The starting design was a 124-residue nanobody (VHH) modelled against a largely helical surface of a ParB/Sulfiredoxin domain-containing protein from Actinomycetota. All structures and binding effects described here were computed rather than measured, and would need experimental confirmation.

Target sequence: MKVRWAKDPQPHDYPAAASYLALLGSGVDAERLVGVLARAPIVFHPAKDLLRASRLGLLPATDPYVAKDLKRIRKGKELSPVLLLRGNLLGVSLQILDGYHRVCASYHLSDDTPVSAQIVSLDDDPAPEPHS

Starting nanobody: EVQLLESGGGEVQPGGSLRLSCAASGFTLSSSWTSWYRQAPGKQREWVSTIGPSGVTIYAESVKGRFTISRDNAKNTLYLQMSSLRAEDTAVYYCAKHEVTTGPYGRSPGSDYWGQGTLVTVKP

Predicted complex (target, then binder):
Amino acid sequence: MKVRWAKDPQPHDYPAAASYLALLGSGVDAERLVGVLARAPIVFHPAKDLLRASRLGLLPATDPYVAKDLKRIRKGKELSPVLLLRGNLLGVSLQILDGYHRVCASYHLSDDTPVSAQIVSLDDDPAPEPHS
Amino acid sequence: EVQLLESGGGEVQPGGSLRLSCAASGFTLSSSWTSWYRQAPGKQREWVSTIGPSGVTIYAESVKGRFTISRDNAKNTLYLQMSSLRAEDTAVYYCAKHEVTTGPYGRSPGSDYWGQGTLVTVKP
């Protein structure tokens, strides 16, 4: 059983990513980063690597949202690419801005299931910090 | 009490232009994520364009360079300027307000609000 990935994220995934980015820090220009993210190319990473890099745990297959994604996979329906913010080597982990349950569902098929993603770094299109 | 009302649809020749409007009430466009969608007969609803609270715009590849999303905050009205129209742009066009109301990785059920639609017909 293989995951079918849509070519583009769903448009409502970008507001979800912006909402999450806004929680990460007051100096983060969440909306501008989502604009950059929306233009990023699709890349693939194994589900195990995304969980490890993000330091997030594997949710069980019985989690309601993971189960919903597994059901979509079993029915041959597409999952949308996940949205990521690249971490750094100084202690900031990869951030799964949207799609954590899709990563977990993919992992339950195989830990090296390729996951379709768009990824942005803070320095791809940095904005000046607002003055206080 | 959230309401969205589309207008400005009509018939147009290929290569022509139209501007659609979406009057919003019960919320403020400048604090919301809003979009245009379209649905051709017998097809699934297709995303067209999105504008964020600070004015960041995003476009589907099929309309990039031909359509422009904008808004007038004083009138609380969303716009879609369409140009270089093609027959495949024929559809009912809807505006939508997006909600994000659950945890960082999920959406609550029934989170979007929709207008009634306005028909755009591009003659073959």

Residues were numbered sequentially along each chain, without an antibody numbering scheme. Binder Trp33 in CDR1 lay against target Pro15, Ala18 and Glu31, while framework Tyr37 and Trp47 met target Pro11. In CDR2, the backbone of Ser54, Gly55 and Val56 hydrogen-bonded to target Glu31, and Ile58 rested on target Tyr14 and Ala38. In CDR3, His98 and Val100 touched target Pro15, Tyr105 reached target Tyr100, and Arg107 engaged target His12 and Asp13. This design was the first reference.

Under the variant combining Thr50 to Arg with Ser54 to His, interaction with the target was predicted to be strongly disfavoured. Binder Thr50 had only grazed target Pro11, whereas Ser54 had hydrogen-bonded to target Glu31 through both backbone and side chain. The variant could not be placed reliably. Crowding by either larger side chain was plausible, and neither edit was kept.

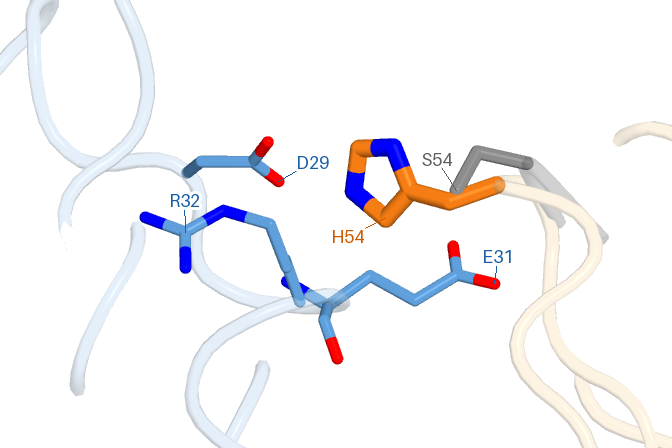
Ser54 to His laid onto the reference pose near target Asp29, Glu31 and Arg32, with the old side chain gray, the new one orange and target residues blue. Each close-up shows one of several predicted models, with close polar atoms joined by dashes; some don't hold up in repeat predictions, and the text doesn't count them.

Once Ser54 to Asn and Val56 to Tyr were in the sequence, predicted affinity was lower. Both original residues had helped hold target Glu31, and the variant gave no dependable binding geometry. Larger side chains may have disturbed this CDR2 turn, though their effects could not be separated. The reference was retained.

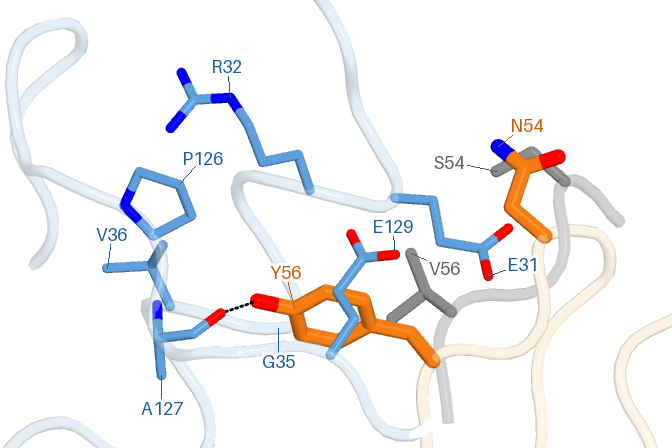
Ser54 to Asn and Val56 to Tyr, with target residues including Glu31, Arg32, Gly35 and Val36.

When Val56 to Arg was made alone, modelled binding went down sharply, and the edit was dropped. Valine had packed against target Glu31, but the arginine's contacts were uncertain. Although a positive charge might seem suited to a glutamate, a long, flexible side chain probably fitted less well, and nearby target Arg32 may have repelled it.

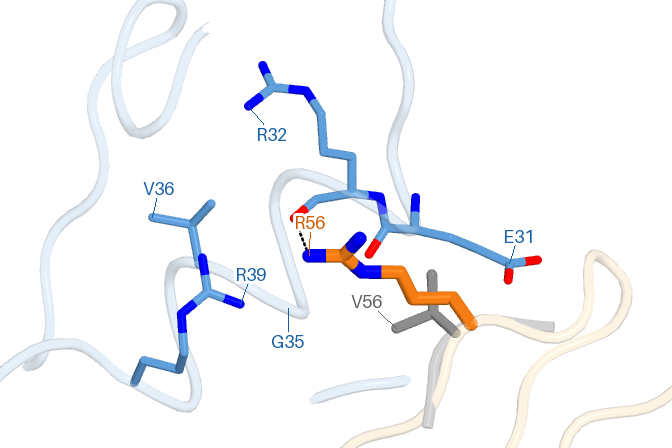
Val56 to Arg, with target Glu31, Arg32, Gly35, Val36 and Arg39.

For Val100 to Ile with Thr102 to Pro, the predicted binding outlook was neutral. Binder Ile100 kept valine's contact with target Pro15 but not Ala16, and binder Arg107 stopped packing against target His12. Position 102 made no lasting contact in either form. These losses apparently cost little, and the reference stood.

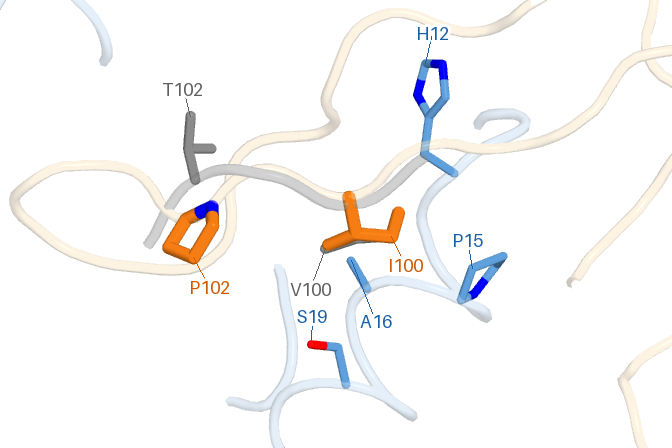
Val100 to Ile and Thr102 to Pro, with target His12, Pro15, Ala16 and Ser19.

The Trp33 to Ile variant was predicted to bind far less strongly than the reference. The indole had spanned target Pro15, Ala18 and Glu31, and without it no convincing complex emerged. Isoleucine is hydrophobic too, but probably could not cover the same broad surface. Trp33 stayed.

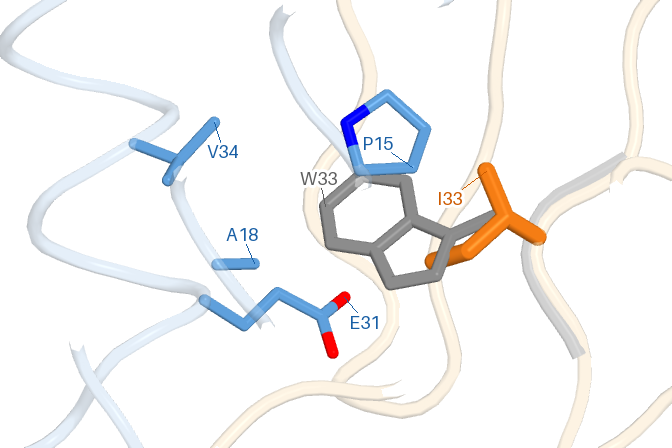
Trp33 to Ile laid onto the reference pose, with target Pro15, Ala18, Glu31 and Val34.

With Trp33 to Leu and Arg107 to Asn together, the computed interaction was disfavoured. The edits removed both the indole and an arginine that had hydrogen-bonded to target His12 and formed a salt bridge with Asp13. The new arrangement was too uncertain to interpret, so either loss could have contributed. Both edits were discarded.

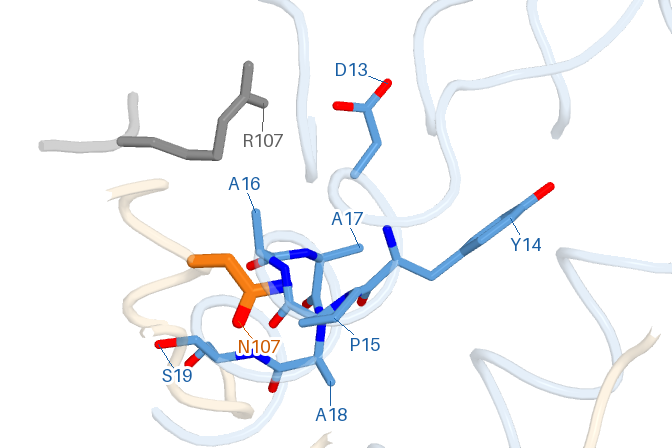
Arg107 to Asn laid onto the reference pose, with target residues Asp13 through Ser19.

After Ile58 to Val was introduced, expected affinity was lower. Isoleucine had reached target Tyr14 and Ala38, while the valine variant had no well-defined placement. Shortening the side chain by one carbon may have left this hydrophobic patch underfilled. The reference did not change.

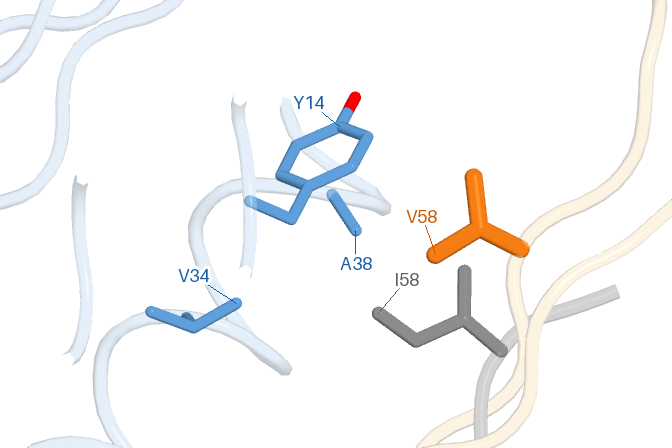
Ile58 to Val, with target Tyr14, Val34 and Ala38.

When Val56 to Gly was paired with Ile58 to Phe, predicted binding fell steeply. The original side chains had covered target Glu31, Tyr14 and Ala38, and no replacement contacts could be assigned with confidence. Glycine may have loosened CDR2, or the rigid phenyl ring may have fitted poorly. Neither edit went forward.

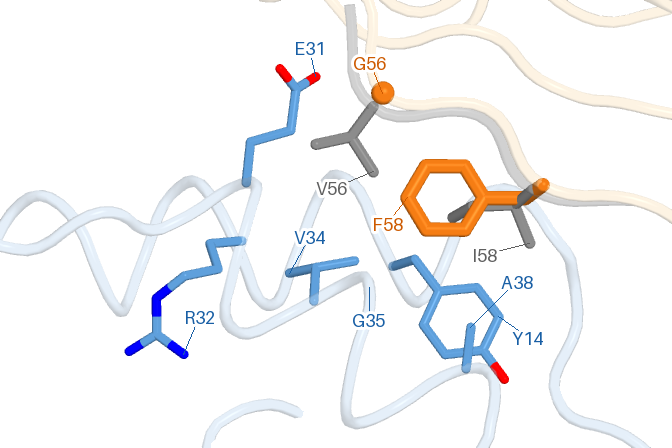
Val56 to Gly and Ile58 to Phe, with target residues including Tyr14, Glu31, Val34 and Ala38.

For Ser54 to Val with Gly103 to Ile, the computed binding outlook was positive. Binder Val54 gave up serine's side-chain hydrogen bond to target Glu31, but kept the backbone bond and packed against target Val28 and Glu31. Binder Ile103 reached target Tyr65 and His101, where glycine had made no persistent contact. Added nonpolar contact at either site could explain the gain, and this variant became the reference.

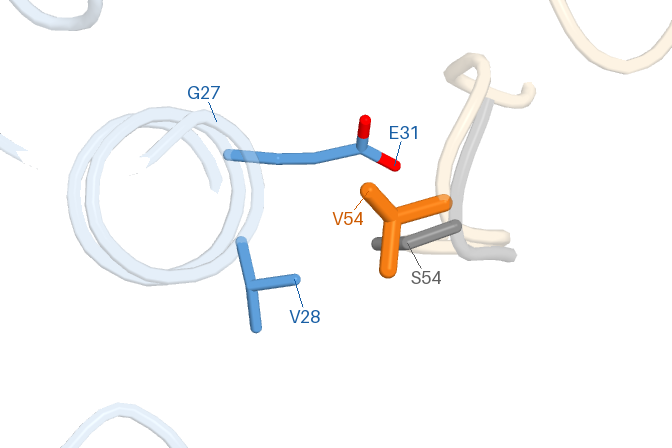
Ser54 to Val, with target Gly27, Val28 and Glu31.

The variant carrying Val100 to Leu and Arg107 to Tyr was predicted to bind more strongly than this reference. Binder Val100 had by then touched only target Pro15, and leucine added Ala16. Binder Arg107 had rested on target Ala16 and hydrogen-bonded to the His12 backbone, whereas tyrosine lay along Ala16 and Ser19. Broader coverage of the helix seemed to outweigh the lost bond, and both edits were carried forward.

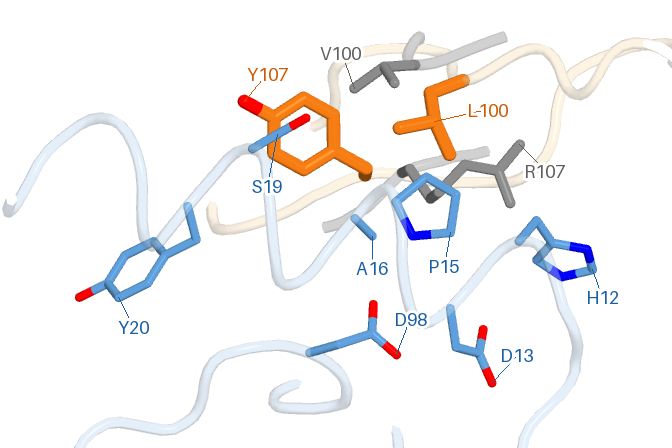
Val100 to Leu and Arg107 to Tyr, with target residues including His12, Pro15, Ala16 and Ser19.

Under the Leu100 to Ile variant, the modelled interaction was essentially unaffected. Both isomers contacted target Pro15 and Ala16, suggesting that this patch accepted an aliphatic side chain with little regard to where it branched. Leu100 remained in the reference.

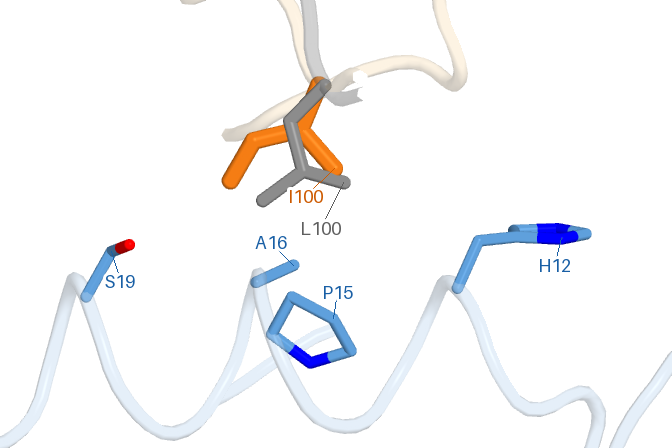
Leu100 to Ile, with target His12, Pro15, Ala16 and Ser19.

Once Trp33 to Phe and Thr57 to Ile were in place, predicted affinity was lower. Phenylalanine still touched target Pro15, Ala18 and Glu31, position 57 stayed out of regular contact, and binder Tyr107 gained target Tyr20. The contacts therefore did not explain the decline. A smaller ring or an indirect effect on CDR2 might have been responsible, and the pair was set aside.

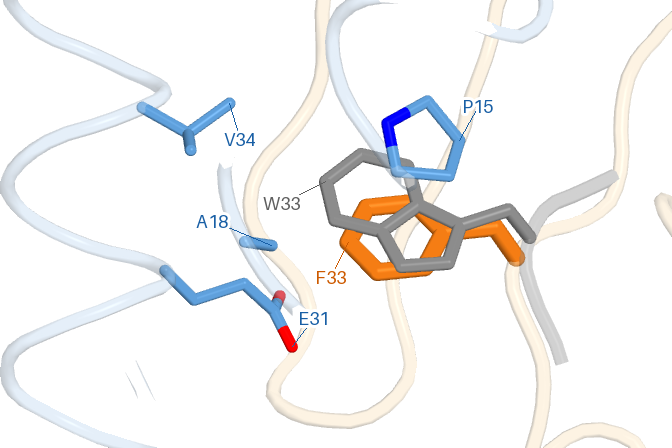
Trp33 to Phe, with target Pro15, Ala18, Glu31 and Val34.

When Val54 to Tyr and Ile103 to Trp were made, computed binding went down. Binder Tyr54 preserved valine's contacts and added target Gly27, but Trp103 only brushed target Tyr65 and no longer met His101. Binder Pro104 also lost its backbone hydrogen bond to target His101, while Tyr105 and Tyr107 came away from target Tyr100 and Ala16, respectively. The added bulk may have displaced CDR3, although neither edit was tested alone. The reference was kept.

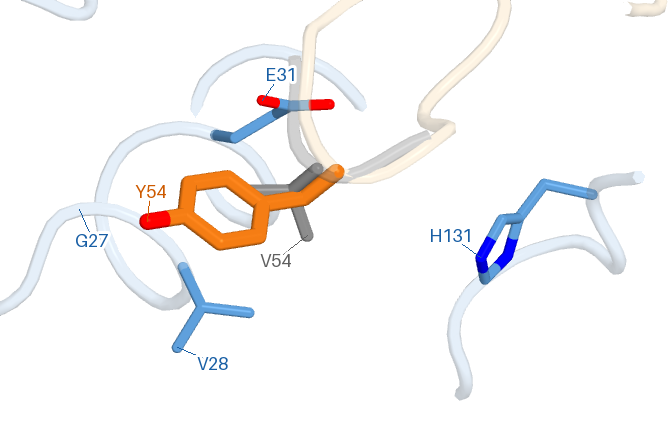
Val54 to Tyr, with target Gly27, Val28, Glu31 and His131.

For His98 to Leu, the predicted outlook for binding was positive. In the reference, histidine had made only glancing contact with target Pro11 and His12, whereas leucine settled against both. As the sole edit, it accounted for the improvement, probably because a nonpolar side chain fitted these rings better than the polar imidazole. Leu98 entered the reference.

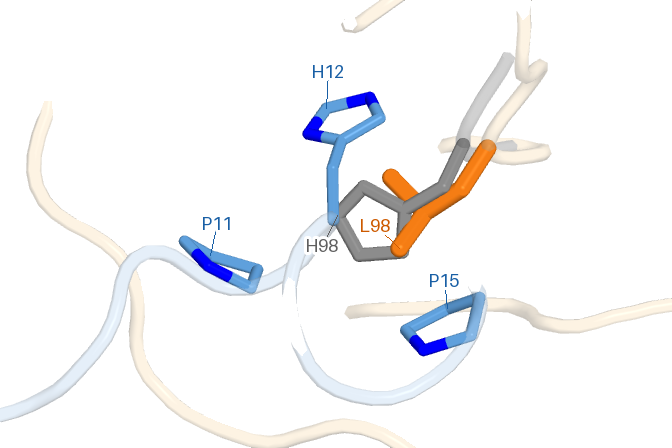
His98 to Leu, with target Pro11, His12 and Pro15.

The variant with Val54 to Ser and Ile103 to Gly, which restored the starting residues, was expected to bind less strongly than the reference. Serine regained its side-chain hydrogen bond to target Glu31, and binder Tyr105 picked up target His101. However, the packing supplied by Val54 and Ile103 disappeared, as did the bond from binder Pro104 to target His101. This supported the value of the hydrophobic pair without separating its members, and both were retained.

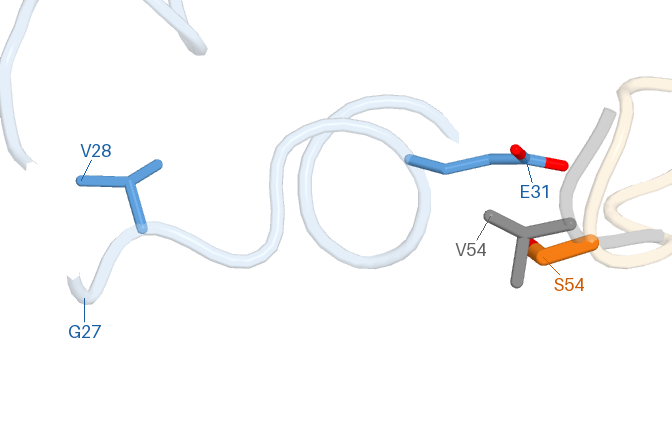
Val54 to Ser, with target Gly27, Val28 and Glu31.

With Thr102 to Pro alone, interaction with the target was predicted to be largely unaffected. Neither residue engaged the target consistently, and CDR3 apparently tolerated proline's restricted backbone without profiting from it. The reference kept Thr102.

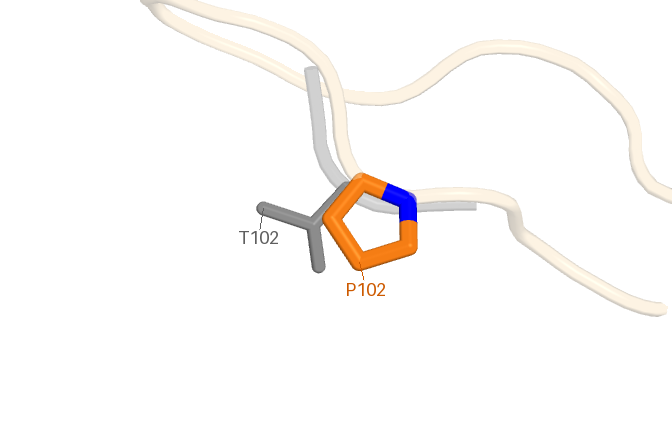
Thr102 to Pro, with no target residue close enough to be drawn.

Once Ile58 to Leu and Ser111 to Asp were in the sequence, modelled affinity was higher. Binder Leu58 held on to target Tyr14 but lost Ala38, position 111 had no stable target partner before or after, and binder Asp112 ceased packing against target His12. These contacts offered no explanation for the gain, and neither edit could be credited alone. Both joined the reference.

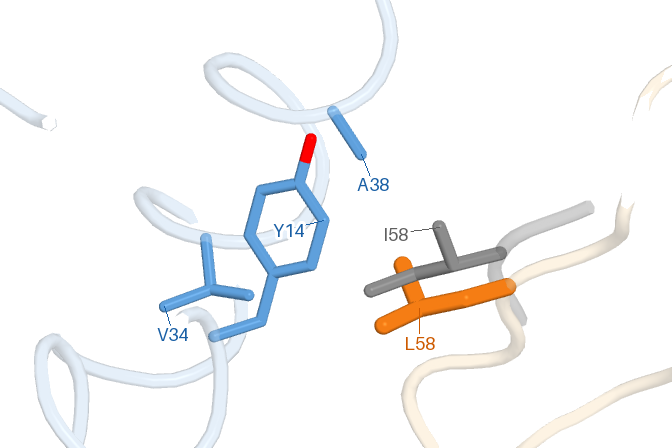
Ile58 to Leu, with target Tyr14, Val34 and Ala38.

When Trp33 to Tyr was made in this binder, predicted binding went down. Tyrosine retained target Pro15 but lost Ala18 and Glu31, suggesting that its smaller, hydroxyl-bearing ring could not reproduce the fit of the indole. The edit was not adopted.

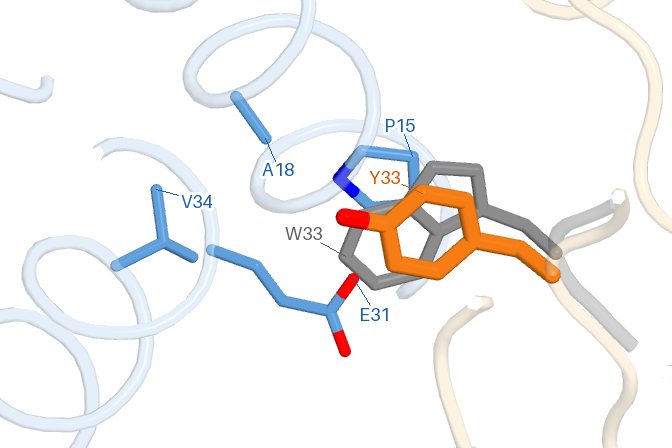
Trp33 to Tyr, with target Pro15, Ala18, Glu31 and Val34.

The best design overall carried Ser54 to Val, Ile58 to Leu, His98 to Leu, Val100 to Leu, Gly103 to Ile, Arg107 to Tyr and Ser111 to Asp. It was predicted to bind far better than the starting design, and its interface was modelled with confidence.

Final nanobody: EVQLLESGGGEVQPGGSLRLSCAASGFTLSSSWTSWYRQAPGKQREWVSTIGPVGVTLYAESVKGRFTISRDNAKNTLYLQMSSLRAEDTAVYYCAKLELTTIPYGYSPGDDYWGQGTLVTVKP

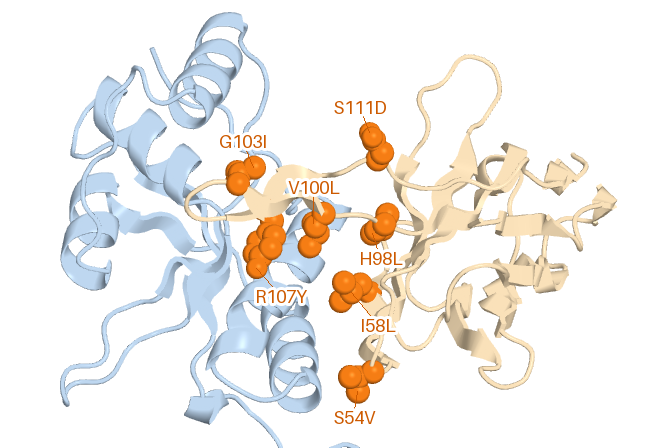
The whole final complex, with the target pale blue, the binder pale orange and side chains that differ from the start as orange spheres.

Taken together, the predictions favoured a binder that combined broad nonpolar coverage of the target's helices with backbone hydrogen bonds. Binder Trp33 covered target Pro15, Ala18 and Glu31, and every variant replacing it fared worse, including those with other aromatics. The binder backbone at positions 54 to 56 held target Glu31, with compact valines at 54 and 56 in the best design. Binder Leu58 covered target Tyr14, and the framework aromatics Tyr37 and Trp47 remained on target Pro11.

In CDR3, the predictions favoured leucine at 98 against target His12, and leucine or isoleucine at 100 over target Pro15 and Ala16. Binder Ile103, Pro104 and Tyr105 covered the patch formed by target Leu59, Tyr65, Tyr100 and His101. Binder Tyr107 lay on target Ala16 and Ser19, while Pro109 packed against target His12 and Asp112 hydrogen-bonded to it. Position 102 accepted threonine or proline. Of the adopted edits, only His98 to Leu improved predicted binding as a single change, so the others were supported as pairs.

The predictions argued against replacing Trp33, placing arginine at 56 or shortening position 58 to valine. They also disfavoured the combinations that put histidine, asparagine or tyrosine at 54, glycine or tyrosine at 56, arginine at 50, phenylalanine at 58 or tryptophan at 103. Added bulk appeared useful only where it left the existing fit of CDR2 and CDR3 largely intact.